Side-chain changes in an antibody Fv modelled against a WYL domain-containing protein

The surface covered by the antibody centred on the N-terminal helix of the target, a WYL domain-containing protein from Alphaproteobacteria, and extended over neighbouring loops and a strand near the C-terminus. It mixed charged side chains with exposed nonpolar ones. All structures were predicted, and the binding outcomes were computed from their interfaces rather than measured.

Target sequence: MTFYTIKEAIRAGCRLKLSLPDSERIVEPHVLGRDRRGKTLLRAYQVSGPADDGAPWKVFDVDRIEHAVENGGRFDHPRPGYRPNDRSMTGGIIERL

Starting Fv sequence: VH: EVQLQQSGPELVKPGASVKISCKASGYDFARSSIHWVKQSHGKSLEWVGYTRAFGNGVGYNQKFKSKATLTLDNSSRTAYMELRSLTSEDSAVYYCVRDYFSPSSTDQFYWGQGTTLTVSS VL: DIKMTQSPSSMYASLGERVTITCKASQGIYDDLSWFQQKPGKSPKTLIYRASNLKDGVPSRFSGSGSGQDYSLTISSLEYEDMGIYYCLQDFTAPYTFGAGTKLELK

Structure prediction before any mutation:
């Protein structure tokens, strides 16, 4: 259900809590697609979670996400730097804002 | 109660433009998109595109990108489809369809009543 | 584009008969498939969403099944009111695409 939860959250503009093996984070999901090898990728803007070096745009391997759940909140607009035609999604875009 | 009320039938001349409306009520509009579907001769269904309440998102079937313009007025909860440079091939019934985004909902797609467009010389 | 191959294009069936209609997607669609019924002169109505979930108010004789690329709609015991045209739709990825339809008529 992680895949479906992410797809629906993009459609609705909802924040997600993502659980990965070593961390949890709150993100604003923007693009769901595939790379050339067919790996499913999520482009998201991280709004909270593990300390990082100022790179809020993240790409997640959806297969590594153990759980995704709506955080109950919505975001109003795409974040600055949003690319609707995400070039890392060379295997095609499944869903986007 | 969910309602999608489409504007009435249109009879237009070739070369003209037409704008069809779809007014929504009875559900959380913010968790939805309005899609447009063309039905030719009472059979084939073709997806035209959508407008999404979030971020005023819009997407098109490439086949219709030069024919249709899709817009949404969030304040009036009304979606619009404008069809330009009309020919007889554009004669069809056009539906608006709500897509509702909720994991717990049993009511994803809801169809408007349809708007018949007749293009005749 | 994902092609939806719907079978059969038309069929005749008797009251009380078990009816099965199929849709095959040209790639996996993650159960993002809906079934609709359209009666003459009316707009389509949803029967099944997400491959197997019966919409509230739809008779329990309707069921959906399948996964991956292969999906089916079954009517366990055909009723007179079930006549019409049935369509599948994938909404996995744009452009969203419909099957060509199955016209169901009584013998």
């Amino acid at each position: 259900m992680t895949f479906y939860t992410i797809k629906e959250a993009i459609r609705a503009g909802c924040r997600l809590k993502l659980s990965l093996p070593d961390s949890e984070r709150i993100v604003e999901p923007h693009v769901l697609g595939r790379d050339r090898r067919g790996k499913t990728l999520l482009r998201a803007y991280q709004v909270s979670g593990p300390a990082d070096d100022g790179a809020p745009w993240k790409v997640f391997d959806v297969d590594r996400i153990e759980h995704a759940v709506e955080n109950g909140g919505r975001f109003d607009h795409p974040r600055p730097g949003y690319r609707p035609n995400d070039r890392s999604m060379t295997g095609g875009i499944i869903e986007r804002l | 109660e969910v309602q999608l009320q489409q504007s009435g039938p249109e009879l237009v001349k070739p070369g003209a433009s037409v704008k069809i409306s779809c007014k929504a009520s009875g559900y959380d509009f913010a968790r939805s998109s309005i899609h447009w579907v063309k039905q030719s001769h009472g059979k084939s269904l073709e997806w035209v595109g959508y407008t999404r309440a979030f971020g005023n998102g819009v997407g098109y079937n490439q086949k219709f990108k030069s024919k249709a313009t899709l817009t949404l007025d969030n304040s009036s909860r009304t979606a619009y489809m404008e069809l330009r440079s009309l020919t007889s091939e554009d004669s069809a019934v056009y539906y608006c369809v709500r897509d509702y985004f909720s994991p717990s909902s049993t009511d994803q797609f809801y169809w408007g009543q349809g708007t018949t467009l007749t293009v005749s010389s | 584009d994902i092609k939806m191959t719907q079978s059969p294009s038309s069929m005749y069936a008797s009251l009380g008969e078990r009816v099965t209609i199929t849709c095959k997607a040209s790639q996996g669609i993650y159960d993002d498939l809906s079934w609709f019924q359209q009666k003459p002169g009316k707009s389509p109505k949803t029967l099944i969403y997400r491959a197997s979930n019966l919409k509230d108010g739809v008779p329990s004789r309707f069921s959906g099944s399948g996964s991956g690329q292969d999906y089916s709609l079954t009517i366990s015991s055909l009723e007179y009111e079930d006549m019409g045209i049935y369509y599948c739709l994938q909404d996995f990825t744009a452009p969203y695409t419909f099957g060509a339809g199955t016209k169901l008529e009584l013998k």

Numbering ran sequentially along each chain, without an antibody numbering scheme. Antibody residues carry a heavy-chain or light-chain label, and unlabelled residues belong to the target. Each mutant was made from, and compared with, the best design up to that point, called the incumbent.

Heavy-chain F54V, in CDR-H2, was predicted to be severely damaging. The original phenylalanine lay against Gly13, Phe75, Asp76, His77 and Leu97 of the target, whereas the mutant could not be docked with confidence. Valine is nonpolar but short and branched, and probably could not span the surface covered by the ring.

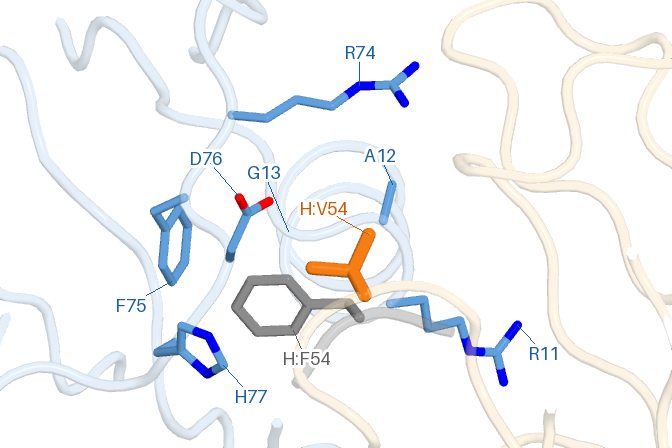
Heavy-chain F54V near target Gly13, Phe75, Asp76 and His77, with the old side chain gray, the new one orange and target residues blue. Dashes in these pictures mark polar contacts in a single prediction; the text counts only contacts that most of the models share.

Heavy-chain F54D also gave a large predicted loss. No reliable complex emerged to replace the ring's contacts. Aspartate removed the aromatic surface and would have brought a negative charge to a partly nonpolar site beside target Asp76, either of which could have been costly.

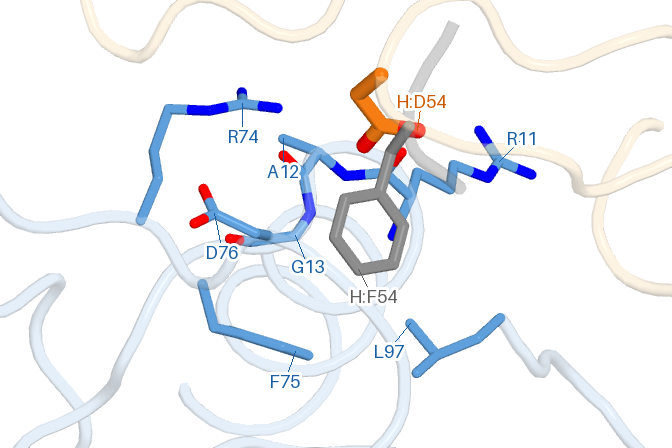
Heavy-chain F54D, laid onto the earlier design's pose, near target Gly13, Phe75, Asp76 and Leu97.

Heavy-chain S33E, in CDR-H1, was predicted to be advantageous. The serine had made no consistent contact, but the longer, acidic glutamate formed a salt bridge with target Arg11. Meanwhile, Arg11 lost its salt bridge and backbone hydrogen bond with light-chain Asp91 and its hydrogen bond with light-chain Tyr96. The new pairing apparently outweighed those it replaced, and this mutant became the incumbent.

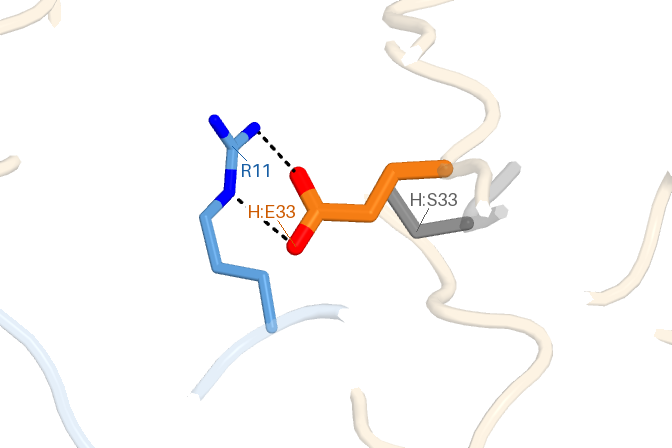
Heavy-chain S33E beside target Arg11.

Heavy-chain R52I with light-chain F92Y was predicted to bind far worse. In CDR-H2, the arginine had rested against Arg11 despite their like charges, paired with Glu95 and hydrogen-bonded to the backbone of Arg96. The CDR-L3 phenylalanine had touched Phe3, Arg34 and Ile94 and made a backbone hydrogen bond to Lys7. The mutant's placement was uncertain. Isoleucine cannot supply the arginine's polar bonds, making it the likelier cause, although the changes were not separated.

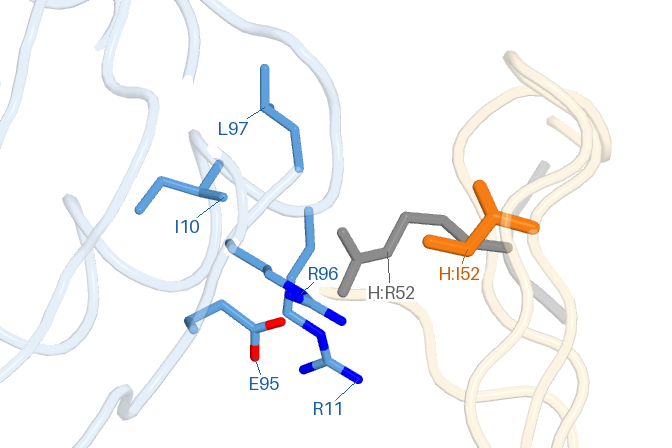
Heavy-chain R52I, laid onto the earlier design's pose, near target Arg11, Glu95 and Arg96.

Heavy-chain F54Y was predicted to be tolerated, with no clear gain. Tyrosine kept the contacts with Ala12, Gly13, Phe75 and Leu97, gave up Asp76 and added a hydrogen bond to the Phe75 backbone. Elsewhere, light-chain Asp31 and Asp32 lost backbone hydrogen bonds to Tyr4, and light-chain Phe92 lost contact with Arg34. Set beside valine and aspartate, this suggested that the aromatic ring was what mattered. The incumbent was retained.

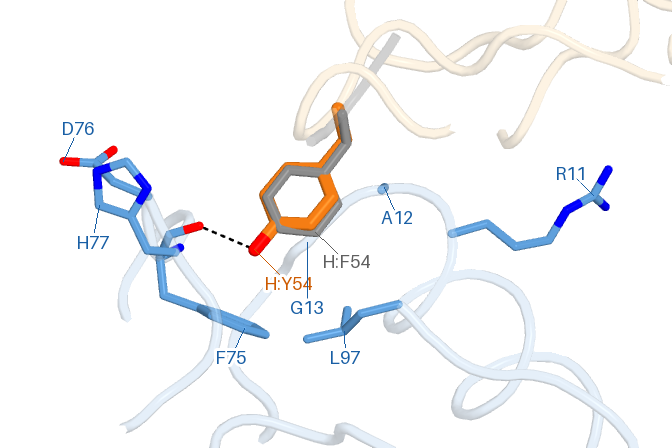
Heavy-chain F54Y near target Ala12, Gly13, Phe75 and Leu97.

With heavy-chain R31H, in CDR-H1, the predicted loss was large. Arginine had formed a salt bridge with target Glu70 while lying near the like-charged Arg74, and the histidine mutant had no dependable binding position. Being shorter and mostly uncharged at neutral pH, histidine was probably unable to maintain that bridge.

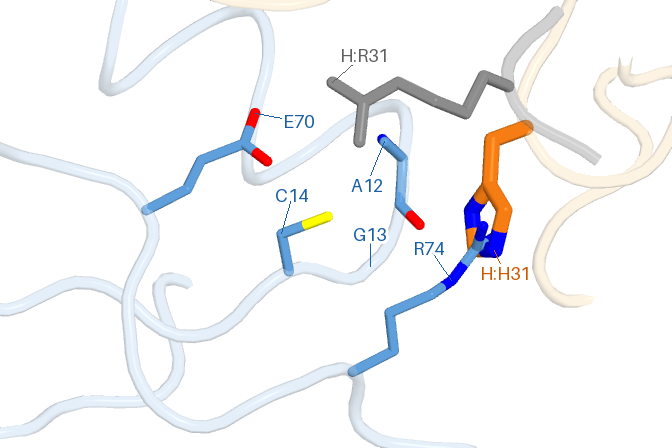
Heavy-chain R31H, laid onto the earlier design's pose, near target Glu70 and Arg74.

Heavy-chain G55F, in CDR-H2, was predicted to be helpful. Glycine had offered no stable contact, whereas the new ring lay against target His77 and Pro78. Heavy-chain Arg31 also came into contact with Arg74, while light-chain Asp32 lost a backbone hydrogen bond to Tyr4. Histidine and proline rings both suit an aromatic partner, so the gain plausibly came from covering more of this loop. The change was carried forward.

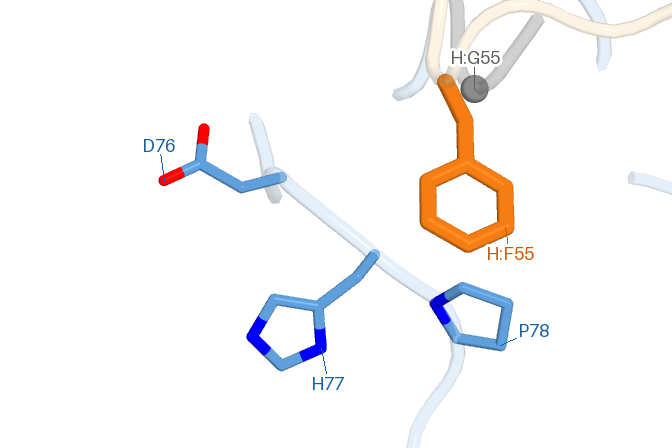
Heavy-chain G55F beside target Asp76, His77 and Pro78.

On this incumbent, heavy-chain F54Y was predicted to be harmless but no improvement. Tyrosine preserved the contacts with Ala12, Gly13, Phe75, Asp76 and Leu97 and again hydrogen-bonded to the Phe75 backbone, while heavy-chain Pro103 gained contact with Glu70. The added bond may only have repaid the cost of taking a hydroxyl out of water. Phenylalanine stayed.

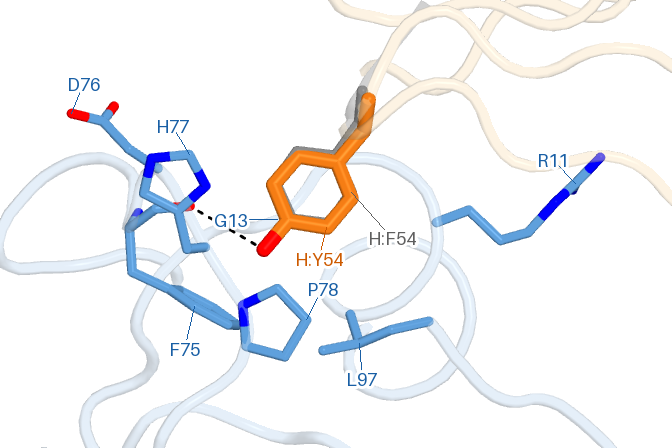
Heavy-chain F54Y near target Gly13, Phe75, Asp76 and Leu97.

Heavy-chain F101N and P103I, together in CDR-H3, were predicted to be very harmful. The phenylalanine had covered Glu8, Arg11 and Ala12 on the target helix, and the proline had lacked a regular partner. The mutant yielded no trustworthy complex. Loss of the ring, a change in loop shape without the proline, or both could have been responsible.

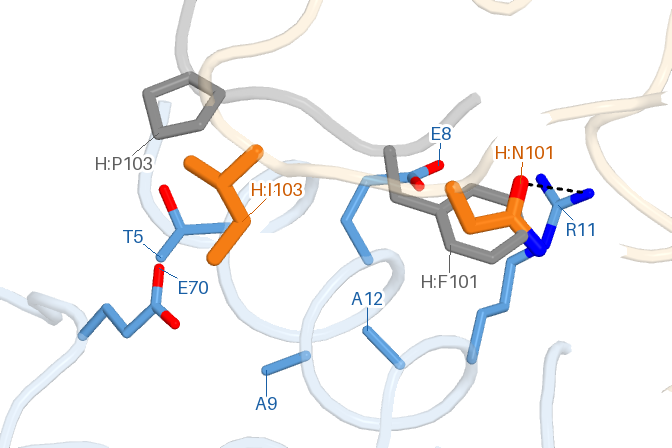
Heavy-chain F101N and P103I near target Glu8, Arg11, Ala12 and Glu70.

Heavy-chain S104F, also in CDR-H3, left predicted binding essentially unchanged. Neither serine nor phenylalanine made lasting contact with the target, so the extra nonpolar surface seemingly had nothing to cover. The change was not kept.

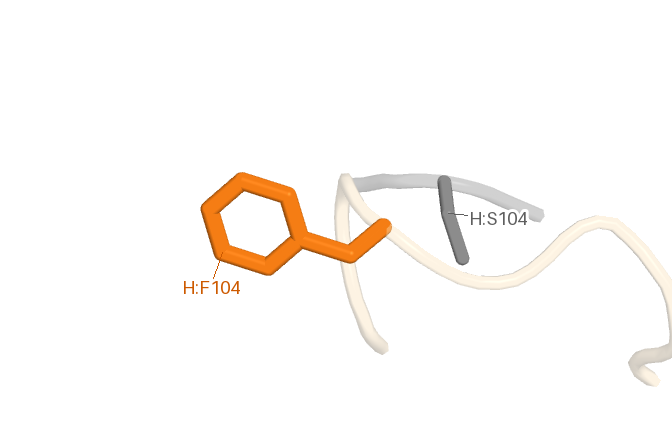
Heavy-chain S104F, with no target residue close enough to be drawn.

Light-chain Y96Q, in CDR-L3, was predicted to be tolerated without benefit. The tyrosine had only grazed Arg11 and Glu95, and glutamine engaged neither consistently. Having lost its hydrogen bond to Arg11 when heavy-chain Glu33 arrived, this position apparently contributed little. The incumbent stood.

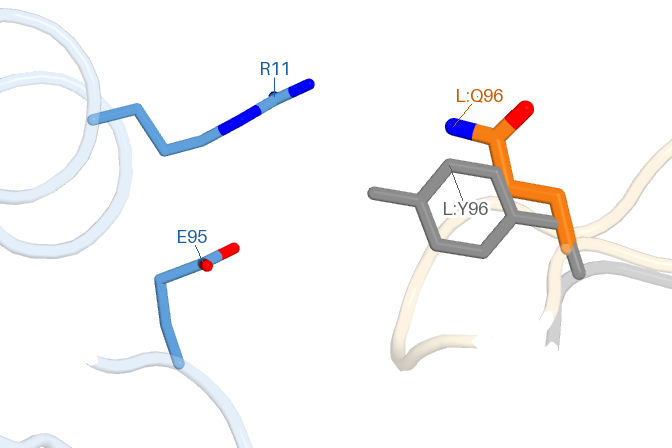
Light-chain Y96Q near target Arg11 and Glu95.

Heavy-chain F101N alone was predicted to bind much worse. Asparagine still touched Glu8 and Arg11 and gained a hydrogen bond to Arg11, but it no longer reached Ala12. A small polar group thus appeared a poor substitute for a broad ring against the helix. This change could by itself have accounted for the loss seen when it was paired with heavy-chain P103I.

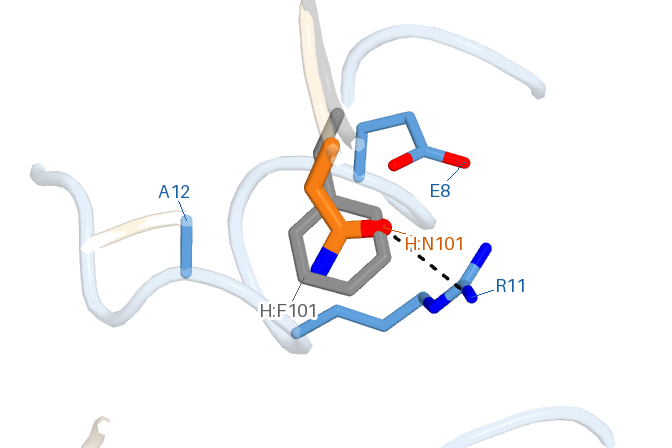
Heavy-chain F101N beside target Glu8, Arg11 and Ala12.

Combining heavy-chain F54Y with heavy-chain F101N produced a large predicted loss. The original rings had covered the Phe75 loop and the helix, respectively, and the mutant could not be placed reliably. Since the tyrosine alone had been neutral on this incumbent and the asparagine alone damaging, the asparagine was the probable cause.

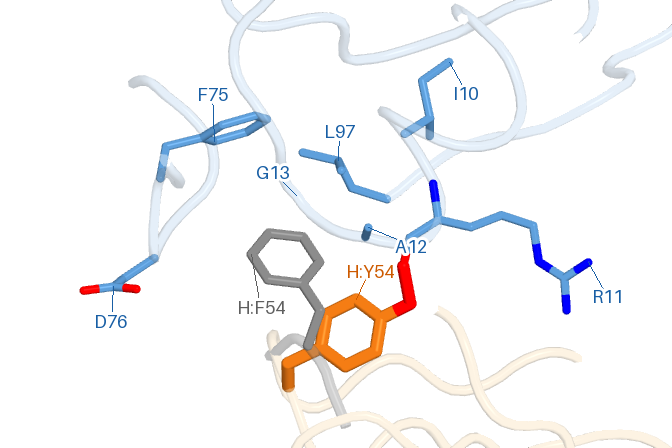
Heavy-chain F54Y near target Ala12, Gly13, Phe75 and Leu97.

Heavy-chain D99G with heavy-chain F101Y was predicted to be strongly damaging. The CDR-H3 aspartate had formed a salt bridge with Arg11, next to the phenylalanine's contacts with Glu8, Arg11 and Ala12, and no convincing arrangement was found for the mutant. Glycine removed the charge and may have loosened the loop, but an ill-fitting tyrosine hydroxyl could not be excluded.

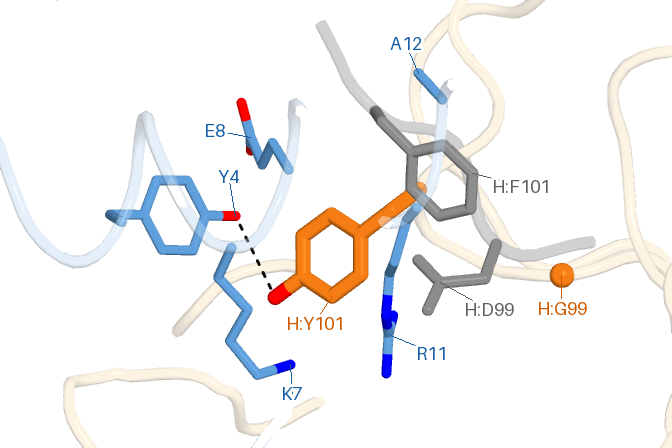
Heavy-chain F101Y and D99G near target Lys7, Glu8, Arg11 and Ala12.

Light-chain Y30K with light-chain T93M gave a predicted gain. In CDR-L1, lysine kept the tyrosine's contact with Phe3 and its backbone hydrogen bond to Tyr4. In CDR-L3, threonine had only brushed Ile93 and Ile94, whereas methionine settled against both and against Gly92. A longer, flexible nonpolar side chain plausibly suited that patch, though neither change was tested alone.

Elsewhere in this mutant, light-chain Gln27 gained a hydrogen bond to Arg34, heavy-chain Phe54 touched Arg11, and heavy-chain Glu33 neared the like-charged Glu95. Arg74 lost its salt bridge with heavy-chain Asp28 and its contact with heavy-chain Arg31, and light-chain Phe92 lost its backbone hydrogen bond to Lys7. Both changes passed into the incumbent.

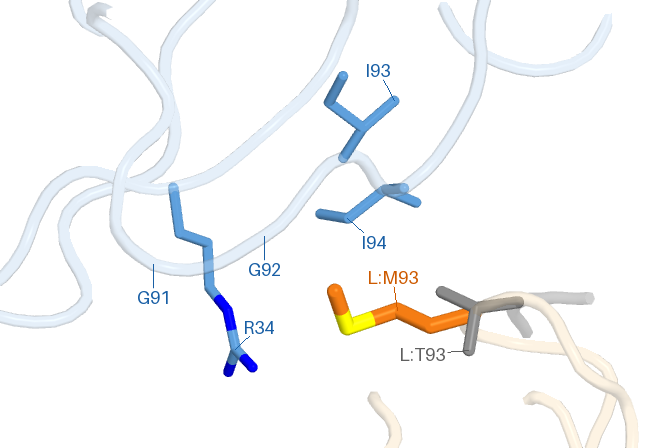
Light-chain T93M beside target Gly92, Ile93 and Ile94.

Heavy-chain F54Y in this background was predicted to bind about equally well. Tyrosine lost the contact with Arg11, kept the others and once more hydrogen-bonded to the Phe75 backbone. The site seemed to accept either ring, and the incumbent was unchanged.

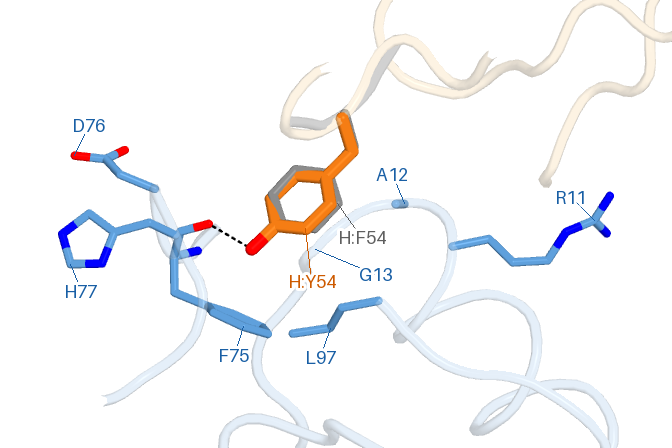
Heavy-chain F54Y near target Arg11, Gly13, Phe75 and Asp76.

Heavy-chain F101N was predicted to be harmful here too, although less drastically than before. Asparagine touched and hydrogen-bonded to Arg11 but gave up Glu8 and Ala12. Light-chain Asp31 gained a backbone hydrogen bond to Tyr4, and heavy-chain Phe54 lost contact with Arg11. Reduced coverage of the helix again fitted the loss, but the contacts did not clearly explain its smaller size.

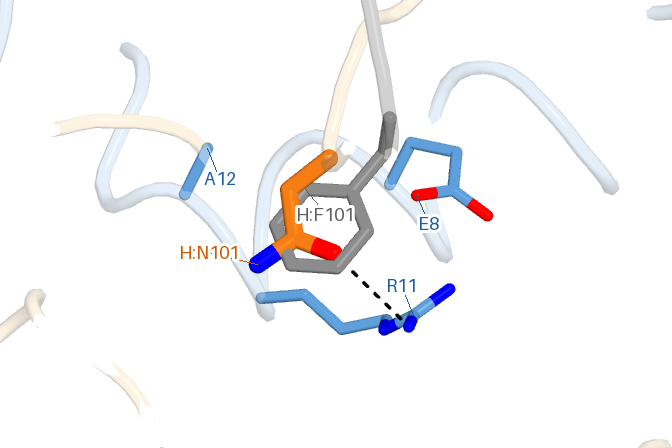
Heavy-chain F101N beside target Glu8, Arg11 and Ala12.

Heavy-chain S105L with light-chain F92Y was predicted to bind better. The CDR-H3 serine had made only marginal contact with Glu8, while leucine reached Met1, Tyr4 and Glu8. The tyrosine retained Phe3 and Ile94, lost Arg34 and restored the backbone hydrogen bond to Lys7; heavy-chain Phe54 no longer touched Arg11. Nonpolar contact at the start of the helix was a plausible source of the gain, but the credit could not be divided. Both changes were kept. The tyrosine's presence here also pointed to heavy-chain R52I as the cause of the earlier paired loss.

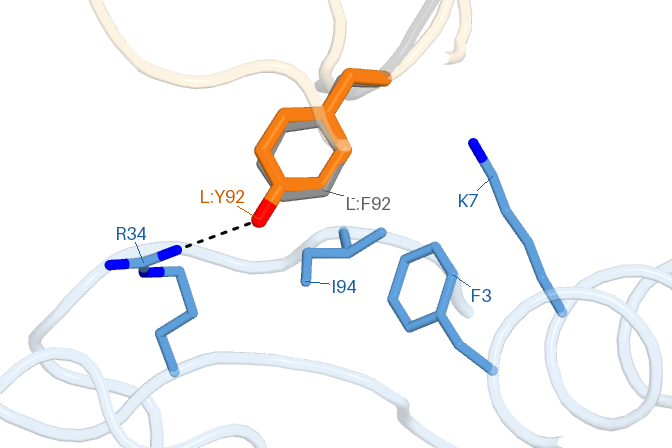
Light-chain F92Y near target Phe3, Lys7, Arg34 and Ile94.

This mutant was the best design overall, carrying heavy-chain S33E, G55F and S105L and light-chain Y30K, F92Y and T93M. Its interface was modelled with confidence, and it was predicted to bind far better than the starting Fv.

Final Fv sequence: VH: EVQLQQSGPELVKPGASVKISCKASGYDFARSEIHWVKQSHGKSLEWVGYTRAFFNGVGYNQKFKSKATLTLDNSSRTAYMELRSLTSEDSAVYYCVRDYFSPSLTDQFYWGQGTTLTVSS VL: DIKMTQSPSSMYASLGERVTITCKASQGIKDDLSWFQQKPGKSPKTLIYRASNLKDGVPSRFSGSGSGQDYSLTISSLEYEDMGIYYCLQDYMAPYTFGAGTKLELK

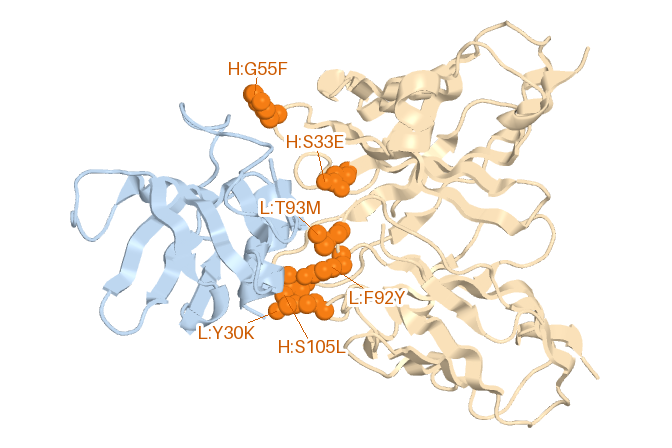
The whole final complex, with the target pale blue, the antibody pale orange and side chains that differ from the start as orange spheres.

For this target, the predictions favored an interface built around Arg11, with acidic partners at heavy-chain positions 33 and 99 and phenylalanine at heavy-chain 101 covering the adjacent helix. The Gly13 and Phe75 surface called for an aromatic ring at heavy-chain 54, either phenylalanine or tyrosine, and a further ring at heavy-chain 55 extended coverage to His77 and Pro78. Arginine was favored at heavy-chain 31, opposite Glu70, and probably at heavy-chain 52, opposite Glu95. With less certainty, because they arrived in pairs, the predictions supported leucine at heavy-chain 105 against Met1 and Tyr4 and methionine at light-chain 93 against Gly92 and Ile94. An aromatic residue at light-chain 92 and aspartate at light-chain 32 accompanied these, meeting Phe3 and Lys7, respectively.

The predictions disfavored replacing the rings at heavy-chain 54 and 101 with small or small polar side chains, even where a hydrogen bond was gained, and every mutant that removed a salt-bridging side chain fared badly. Changes at heavy-chain 104 and light-chain 96, which made little or no contact, brought no predicted benefit. The models favored keeping the aromatic and charged core intact while lengthening side chains that could reach uncovered target surface.